# Side-chain requirements of an antibody Fv directed at a putative Rhodobacterales endonuclease

Target, a putative endonuclease from Rhodobacterales: MSTEILPPALDARRQTGRASYEDGVAAEDGVARHYEGLGARVVARRWRGPGGEIDLVCVQGVDIVFVEVKKAETHDEAAMRLSGTQLARICASAEAWLADHDSGLACARVDLALVDGAGRIAVIENVSLV

Starting antibody Fv: VH: EVQLVQSGAEVKKPGASVKVSCKASGYTLTVYIMHWVRQAPGQGLEWIGYIIVGFGYTTYARKFQGRVTMTADTSTSTVYMELSSLRSEDTAVYYCARLPNLPEEGISYWGQGTLVTVSS VL: DVQVTQSPSSLSASVGDRVTITCRSSQSPVYDDGYNSFSWYLHKPGKAPQLLIYEVSNRASGVPDRFSGSGSGTDFTLTISSLQPEDFATYYCQQEYDDIFTFGQGTKVEIK

The predicted pose of the binder on its target:
């Protein structure tokens, strides 16, 4: 554990809720631009379903892409922050979104977008396949 | 409405395997978590592991790694838990269960339990 | 795996007593999306376990008002404000973090 986090300041836990919320919104904005740069259209953000919020819903060609955004200092650390229980929650919301908004598209997938401390984005596509 | 019905009691010898089934009905989601939990005589509840039905992701408690396998047959809505290399301490009632995982999901569902007895 | 220590292991109390059961976890179960899986179950002989409290403090459907849950971080409490004859059972706390589900050891509540 690094000690440079603790002395400066305020108790990180007391601030974490707000700072983490704002950090998450910034990371989601960067990921949204990343998908748009690849030709996708972002059709929903922070969409609330029965499994909780889906960070982004994108349409890319015939695919509907549900995106979970994870941020950490490195991409490897960010990837470790998605559990199977969280993935099941995302899938429940994705299923509800499809039931409400689409009966005709061919494919849906869940992607994991990883944001490092410098804002660099890496994507693991289709994480529901394991 | 959701119901979990398990296979009947089993008597096994040490070293054998047992495969317990759990048939689910009343589910509306195509992706959901099914847990297995056991209770040995005089002991508390012990989590064994889960499977995400829909895409077959599994995770097991460290104690059971290497001895347990969970599978699902979506065509029959049935989940299976197989425990191998049985020992007398594996004698327990085994439950399949859906535990809360979704926000504001204030319900759990449990099978009726399956007694597995391991004796020589 | 995460360890959850529940206390006491057993207690005897009279109808109308306030009962408090505690659990301490080696790892906070809070996810970065705010989800907290911490739950309490009631288990009577011959019956399947029954959910009492989910997400720390929410009563499950049909659970009487005398049951309440509280806690944060790694410390969690179940309170029965006025014990009734039907409340004798074994109580378990339970949490999930990083895909590992852990039950406390259980608290057997006996009514005098």
């Amino acid at each position: 554990m690094s000690t440079e986090i603790l002395p400066p300041a305020l108790d990180a836990r007391r601030q974490t809720g707000r700072a983490s919320y704002e950090d998450g919104v910034a990371a989601e904005d960067g990921v949204a631009r990343h998908y748009e740069g690849l030709g996708a259209r972002v059709v929903a953000r922070r969409w609330r379903g029965p499994g909780g919020e889906i960070d982004l819903v994108c349409v890319q060609g015939v695919d509907i892409v549900f995106v979970e955004v994870k941020k950490a200092e490195t991409h490897d650390e960010a990837a470790m922050r998605l559990s199977g229980t969280q993935l099941a929650r995302i899938c429940a919301s994705a299923e509800a979104w499809l039931a409400d908004h689409d009966s005709g598209l061919a494919c849906a997938r869940v992607d994991l977008a990883l944001v490092d401390g410098a804002g660099r984005i890496a994507v693991i596509e289709n994480v529901s396949l394991v | 409405e959701v119901q979990l019905v398990q296979s009947g009691a089993e008597v096994k010898k040490p070293g054998a395997s047992v495969k317990v089934s759990c048939k689910a009905s009343g589910y509306t989601l195509t992706v959901y978590i099914m847990h297995w939990v056991r209770q040995a005589p005089g002991q508390g509840l012990e989590w064994i592991g889960y499977i995400i039905v829909g895409f077959g992701y599994t995770t097991y408690a460290r104690k059971f790694q290497g001895r347990v396998t969970m599978t699902a047959d979506t065509s029959t809505s049935t989940v299976y838990m197989e425990l191998s290399s049985l020992r007398s301490e594996d004698t327990a009632v085994y439950y399949c269960a859906r535990l809360p995982n979704l926000p504001e999901e204030g319900i759990s569902y449990w099978g009726q339990g399956t007694l597995v007895t391991v004796s020589s | 795996d995460v360890q959850v220590t529940q206390s006491p292991s057993s207690l005897s109390a009279s109808v109308g007593d306030r009962v408090t059961i505690t659990c301490r976890s080696s790892q906070s179960p809070v996810y970065d999306d705010g989800y907290n899986s911490f739950s309490w179950y009631l288990h009577k002989p011959g019956k399947a376990p029954q959910l009492l409290i989910y997400e720390v403090s929410n009563r499950a459907s049909g659970v009487p008002d005398r049951f309440s849950g509280s806690g944060s971080g790694t410390d969690f409490t179940l309170t029965i404000s006025s014990l009734q004859p039907e409340d004798f059972a074994t109580y378990y706390c339970q949490q999930e973090y990083d895909d590992i589900f852990t039950f406390g050891q259980g608290t057997k509540v006996e009514i005098k």

The site centred on a helical stretch of the target from G84 to E95, bordered by K70 on a strand and by loop residues around G51 and S128. Binder residues carry the prefix H: or L: for the heavy or light chain, and target residues carry none. Numbering is sequential along each chain. All structures and outcomes were computed, and none was measured experimentally. Each design was built on and ranked against the current lead, initially the starting Fv.

## The central helix and its margins

The first design combined H:F55L and H:N101V. H:F55 had rested against L87, S128 and V130, while H:N101 had hydrogen-bonded to R89 and the backbone of T85. Of the two, the current lead and this variant, the better predicted binder was the lead, by far. H:L55 touched only L87, and H:V101 made only a backbone hydrogen bond to R89. The pose shifted, and the light chain lost its salt bridges to K70 and R89. This pair alone could not show which swap was responsible.

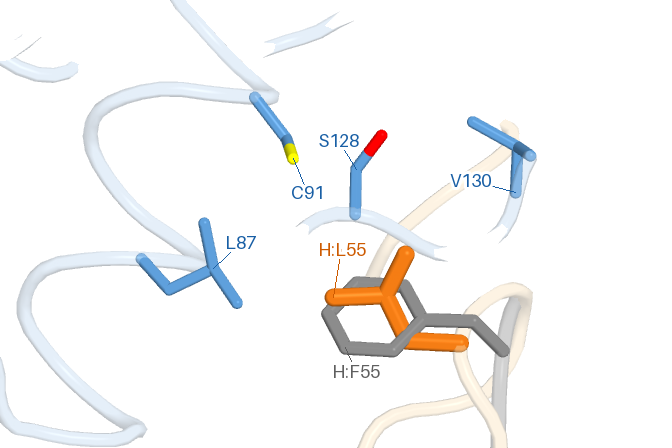
H:F55L beside L87, C91, S128 and V130, with the old side chain gray, the new one orange and target residues blue. The close-ups each come from a single predicted structure, whose polar contacts are dashed; the text follows the consensus of the predictions, so the two can differ.

H:N101V was then made alone, removing the amide that lay against T85 and R89. The predicted outcome for binding was a steep decline. The variant could not be placed reliably on the target. Valine is branched and cannot hydrogen-bond through its side chain, so it probably left the helix without a polar anchor. This swap could have accounted for the preceding result by itself.

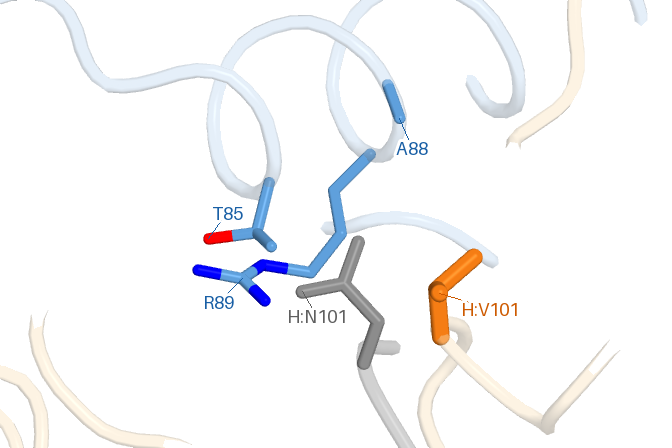
H:N101V beside T85, A88 and R89.

The next design paired H:L29I with L:F101M. H:L29 had grazed A92 and E95, and L:F101 had leaned on T85. According to the model, the pair probably did not alter affinity, and the lead was retained. H:I29 merely brushed E95, while L:M101 made no lasting contact, suggesting that the phenyl ring on T85 was dispensable.

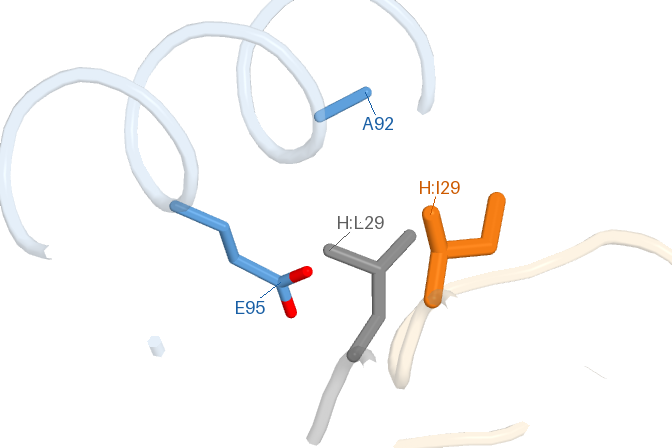
H:L29I beside A92 and E95.

The binder was next changed by H:I33E and L:D33N, replacing an isoleucine seated on T85 and A88 and an aspartate paired with R89. What followed for predicted binding was severe impairment. The Fv adopted a different pose, with H:E33 forming a salt bridge to R41 and L:N33 bonding to the backbone of G37. Burying a carboxylate against A88 while removing a charged partner of R89 plausibly disfavored the original site, although neither swap was tested alone.

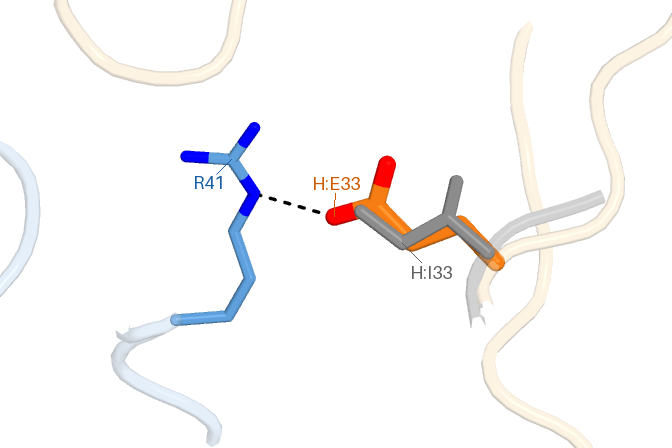
H:I33E beside R41, with the old binder laid onto the new pose.

## The heavy-chain loops

H:I52T and H:P103M altered residues that lay against the target glycines G84 and G51, respectively. Between lead and variant, the prediction strongly favored the lead. No dependable pose emerged. Glycines allow close approach to the backbone, and a smaller, polar threonine or a long, flexible methionine may have spoiled that fit. Losing proline may also have loosened CDR-H3.

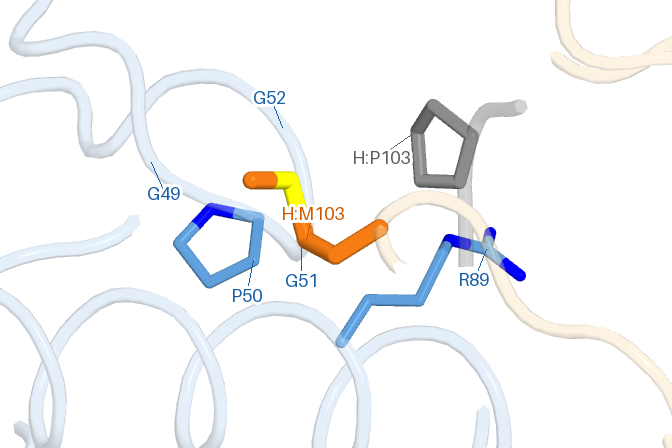
H:P103M near G49, P50, G51, G52 and R89, with the variant laid onto the earlier design's pose.

Another design introduced H:F55Y, at the ring covering L87, S128 and V130, and H:N101S, at the asparagine linking T85 and R89. The computed result was a large fall in binding. H:Y55 lay against C91 and V130, H:S101 scarcely reached R89, and H:T30, H:V31 and H:I52 lost contacts along the helix. Serine was probably too short to replace asparagine, though the tyrosine may have contributed.

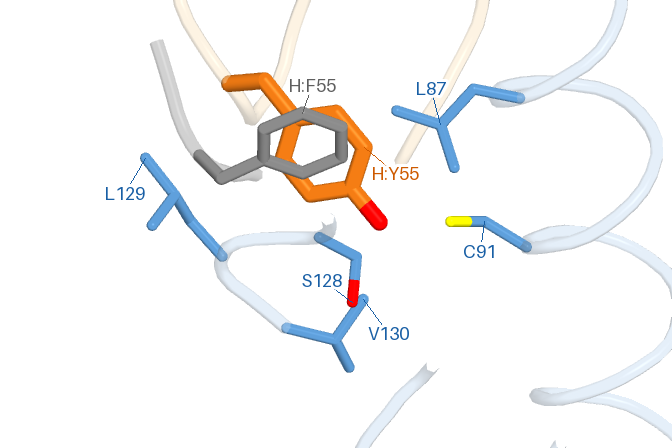
H:F55Y beside L87, C91, S128, L129 and V130.

H:T28R replaced a threonine that only skimmed E95. In the model, it left affinity about the same, and it was not kept. Despite its complementary charge, the arginine formed no persistent contact with E95 or any other target residue, consistent with a position outside the working interface.

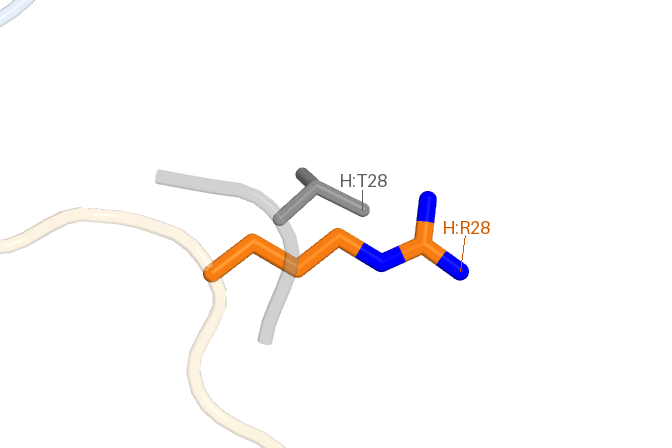
H:T28R, with no target residue close enough to be drawn.

The binder was then altered by H:N101E, again at the residue bonded to R89 and the T85 backbone. A major impairment of predicted binding followed, and the pose could not be settled. An acid might seem suited to R89, but glutamate is longer than asparagine and lacks its hydrogen-bond donor. The position appeared to need a particular polar geometry more than a negative charge.

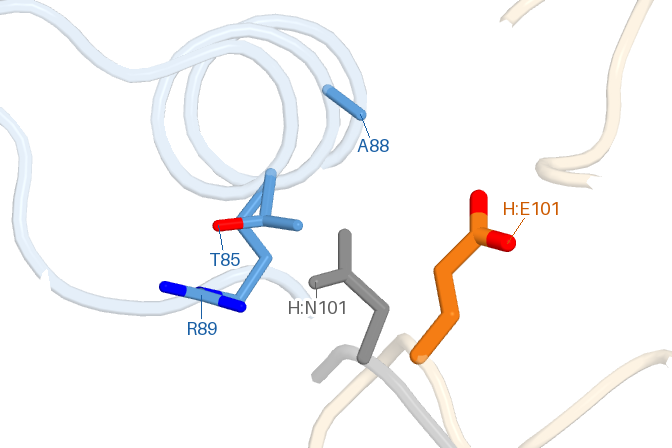
H:N101E beside T85, A88 and R89.

H:V31L and H:F55N changed the valine touching C91 and the phenylalanine over L87, S128 and V130. Neither lead nor variant was predicted to be the better binder, so the lead stood. H:L31 had no stable partner, and H:N55 touched only V130. The bonds from H:T30 to E95 and the salt bridge from L:D33 to R89 disappeared, while L:Y31 gained contact with R89 and L:D32 approached the like-charged E68. These mostly unfavorable changes did not explain the level result, but an aromatic ring at H:55 seemed unnecessary.

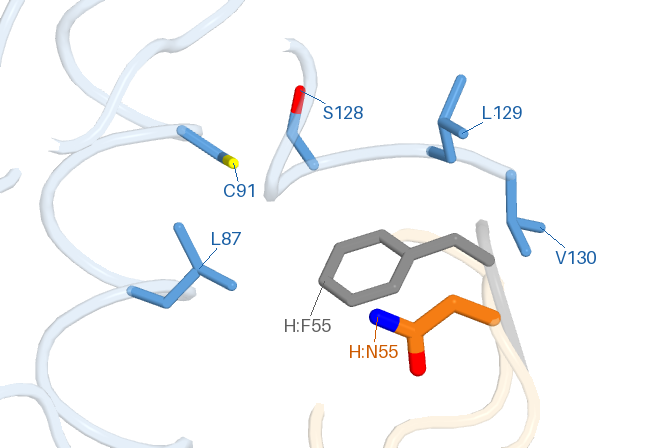
H:F55N beside L87, C91, S128, L129 and V130.

H:I33L was made together with H:E104G. The isoleucine had sat on T85 and A88, whereas the glutamate had no regular target partner. The predicted outcome was essentially no change, and neither swap was retained. H:L33 touched the same residues more lightly, and H:G104 remained unengaged. H:F55 took over contact with C91 from H:V31, and H:T30 lost its backbone bond to E95. Leucine was probably tolerated because it kept H:33 nonpolar.

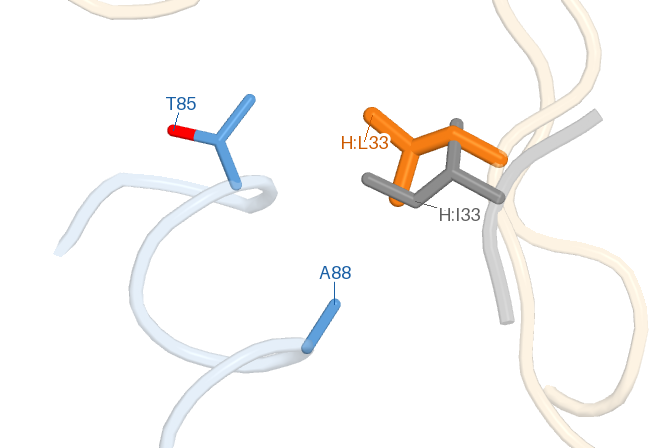
H:I33L beside T85 and A88.

H:T30R and H:L102W enlarged a threonine hydrogen-bonded to E95 and a leucine lying across R89 and A92. By the model's estimate, the pair probably lowered affinity greatly. No trustworthy pose was obtained. Tryptophan may have been too bulky for the space between the helix and the G51 loop, but the arginine could not be excluded as a cause.

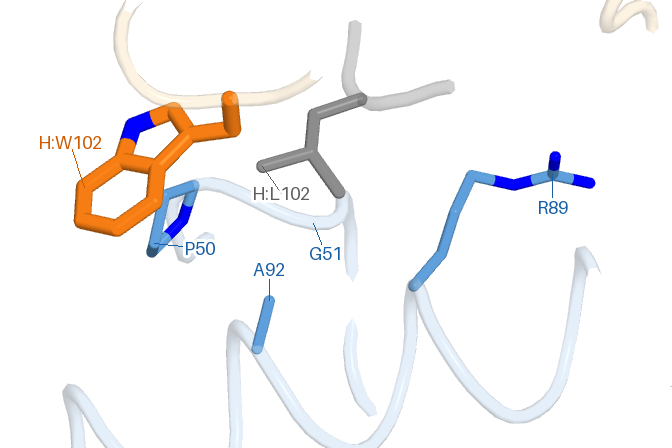
H:L102W near P50, G51, R89 and A92, with the variant laid onto the earlier design's pose.

The binder next received H:L29Y and H:F55L. H:L29 had only just reached A92 and E95, while H:F55 had covered L87, S128 and V130. What followed for predicted binding was enhancement, and this design became the current lead, carrying both swaps forward. H:Y29 now packed against A92 and E95, and H:L55 retained L87 and S128. H:Y57 moved from G84 to L87 and bonded to the backbone of V127, while H:N101 lost its packing against T85 and L:Y31 its packing against S83. The larger tyrosine plausibly closed a gap, and the smaller leucine may have made room for H:Y57, but their contributions were not separated.

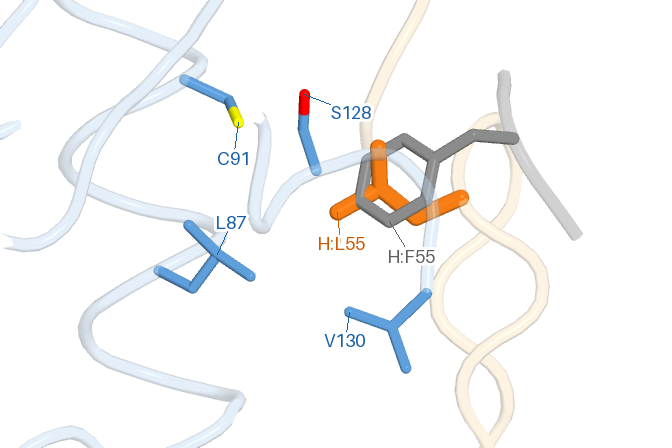
H:F55L beside L87, C91, S128 and V130.

## The light-chain edge

L:Y31S removed a tyrosine that, in the new lead, hydrogen-bonded to T85 and rested on Q86. Of the two designs, the better predicted binder was the variant, which became the current lead. L:S31 hydrogen-bonded to R89 and L:D33 settled against Q86, although L:D99 lost its packing on G84 and a hydrogen bond to T85. A small hydroxyl side chain probably suited this polar patch by engaging R89 while leaving room for the nearby aspartate.

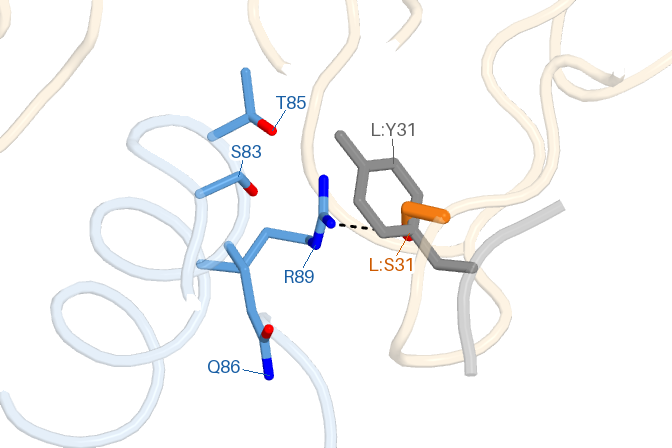
L:Y31S beside S83, T85, Q86 and R89.

## Around A92, E95 and the flanking loops

H:T30H was made at the threonine that held E95 through backbone and side-chain hydrogen bonds. The computed outcome for binding was no appreciable change, and threonine was kept. Histidine reproduced both kinds of bond, which probably explained the equivalence.

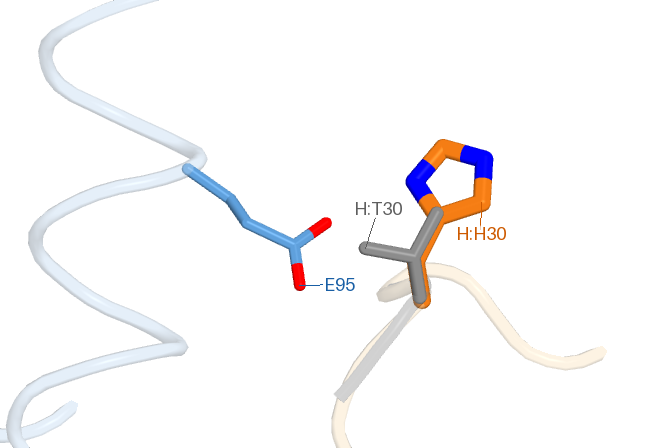
H:T30H beside E95.

H:G56Y and H:L102F replaced a glycine in faint contact with V130 and the leucine on R89 and A92. Per the model, the pair probably lowered affinity, and the lead was unchanged. H:Y56 only brushed L129. H:F102 kept the leucine's partners and added G51, and L:D99 regained a bond to T85, but H:Y29 lost contact with A92. The added bulk may have disturbed the seating of the helix, though either swap could have been responsible.

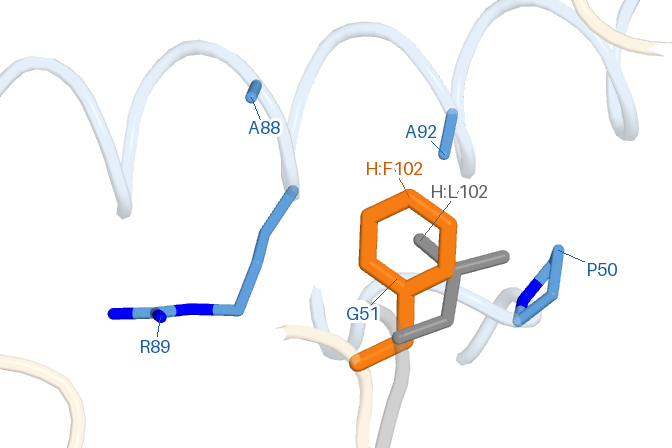
H:L102F beside P50, G51, A88, R89 and A92.

## The interface as a whole

The best design overall carried H:L29Y, H:F55L and L:Y31S. It ranked far above the start in predicted binding, and its interface was modelled with confidence.

Its sequence: VH: EVQLVQSGAEVKKPGASVKVSCKASGYTYTVYIMHWVRQAPGQGLEWIGYIIVGLGYTTYARKFQGRVTMTADTSTSTVYMELSSLRSEDTAVYYCARLPNLPEEGISYWGQGTLVTVSS VL: DVQVTQSPSSLSASVGDRVTITCRSSQSPVSDDGYNSFSWYLHKPGKAPQLLIYEVSNRASGVPDRFSGSGSGTDFTLTISSLQPEDFATYYCQQEYDDIFTFGQGTKVEIK

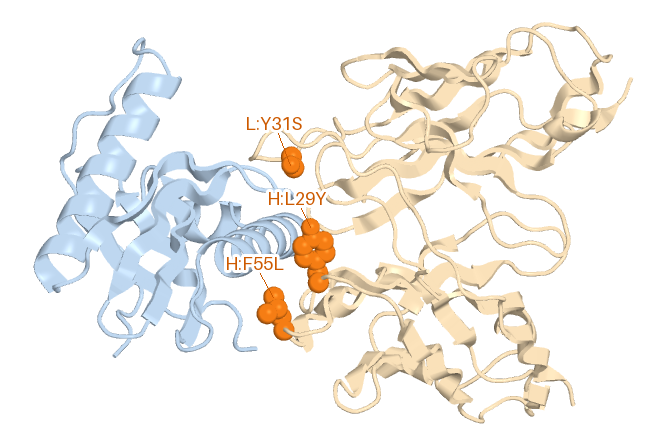
The whole final complex, with the target pale blue, the binder pale orange and side chains that differ from the start as orange spheres.

The predictions favored a binder that held the helix around T85 and R89 with well-placed polar groups. Asparagine at H:101 was the clearest requirement, since every design replacing it fell far behind. A small serine at L:31 joined L:D33 and L:Y35 around R89. L:E96 and L:D99 bonded to T85, and L:D32 paired with K70 and R81, although these acidic positions were never varied.

Around this core, the predictions favored moderately sized nonpolar residues: isoleucine or leucine at H:33, with H:I52, H:L102 and H:P103 retained. At the margins, they preferred tyrosine at H:29 combined with leucine at H:55, and accepted threonine or histidine at H:30 opposite E95. They argued most directly against valine or glutamate at H:101. On the weaker evidence of paired swaps, they also argued against serine there, an acid at H:33, threonine at H:52 with methionine at H:103, and aromatic bulk at H:102.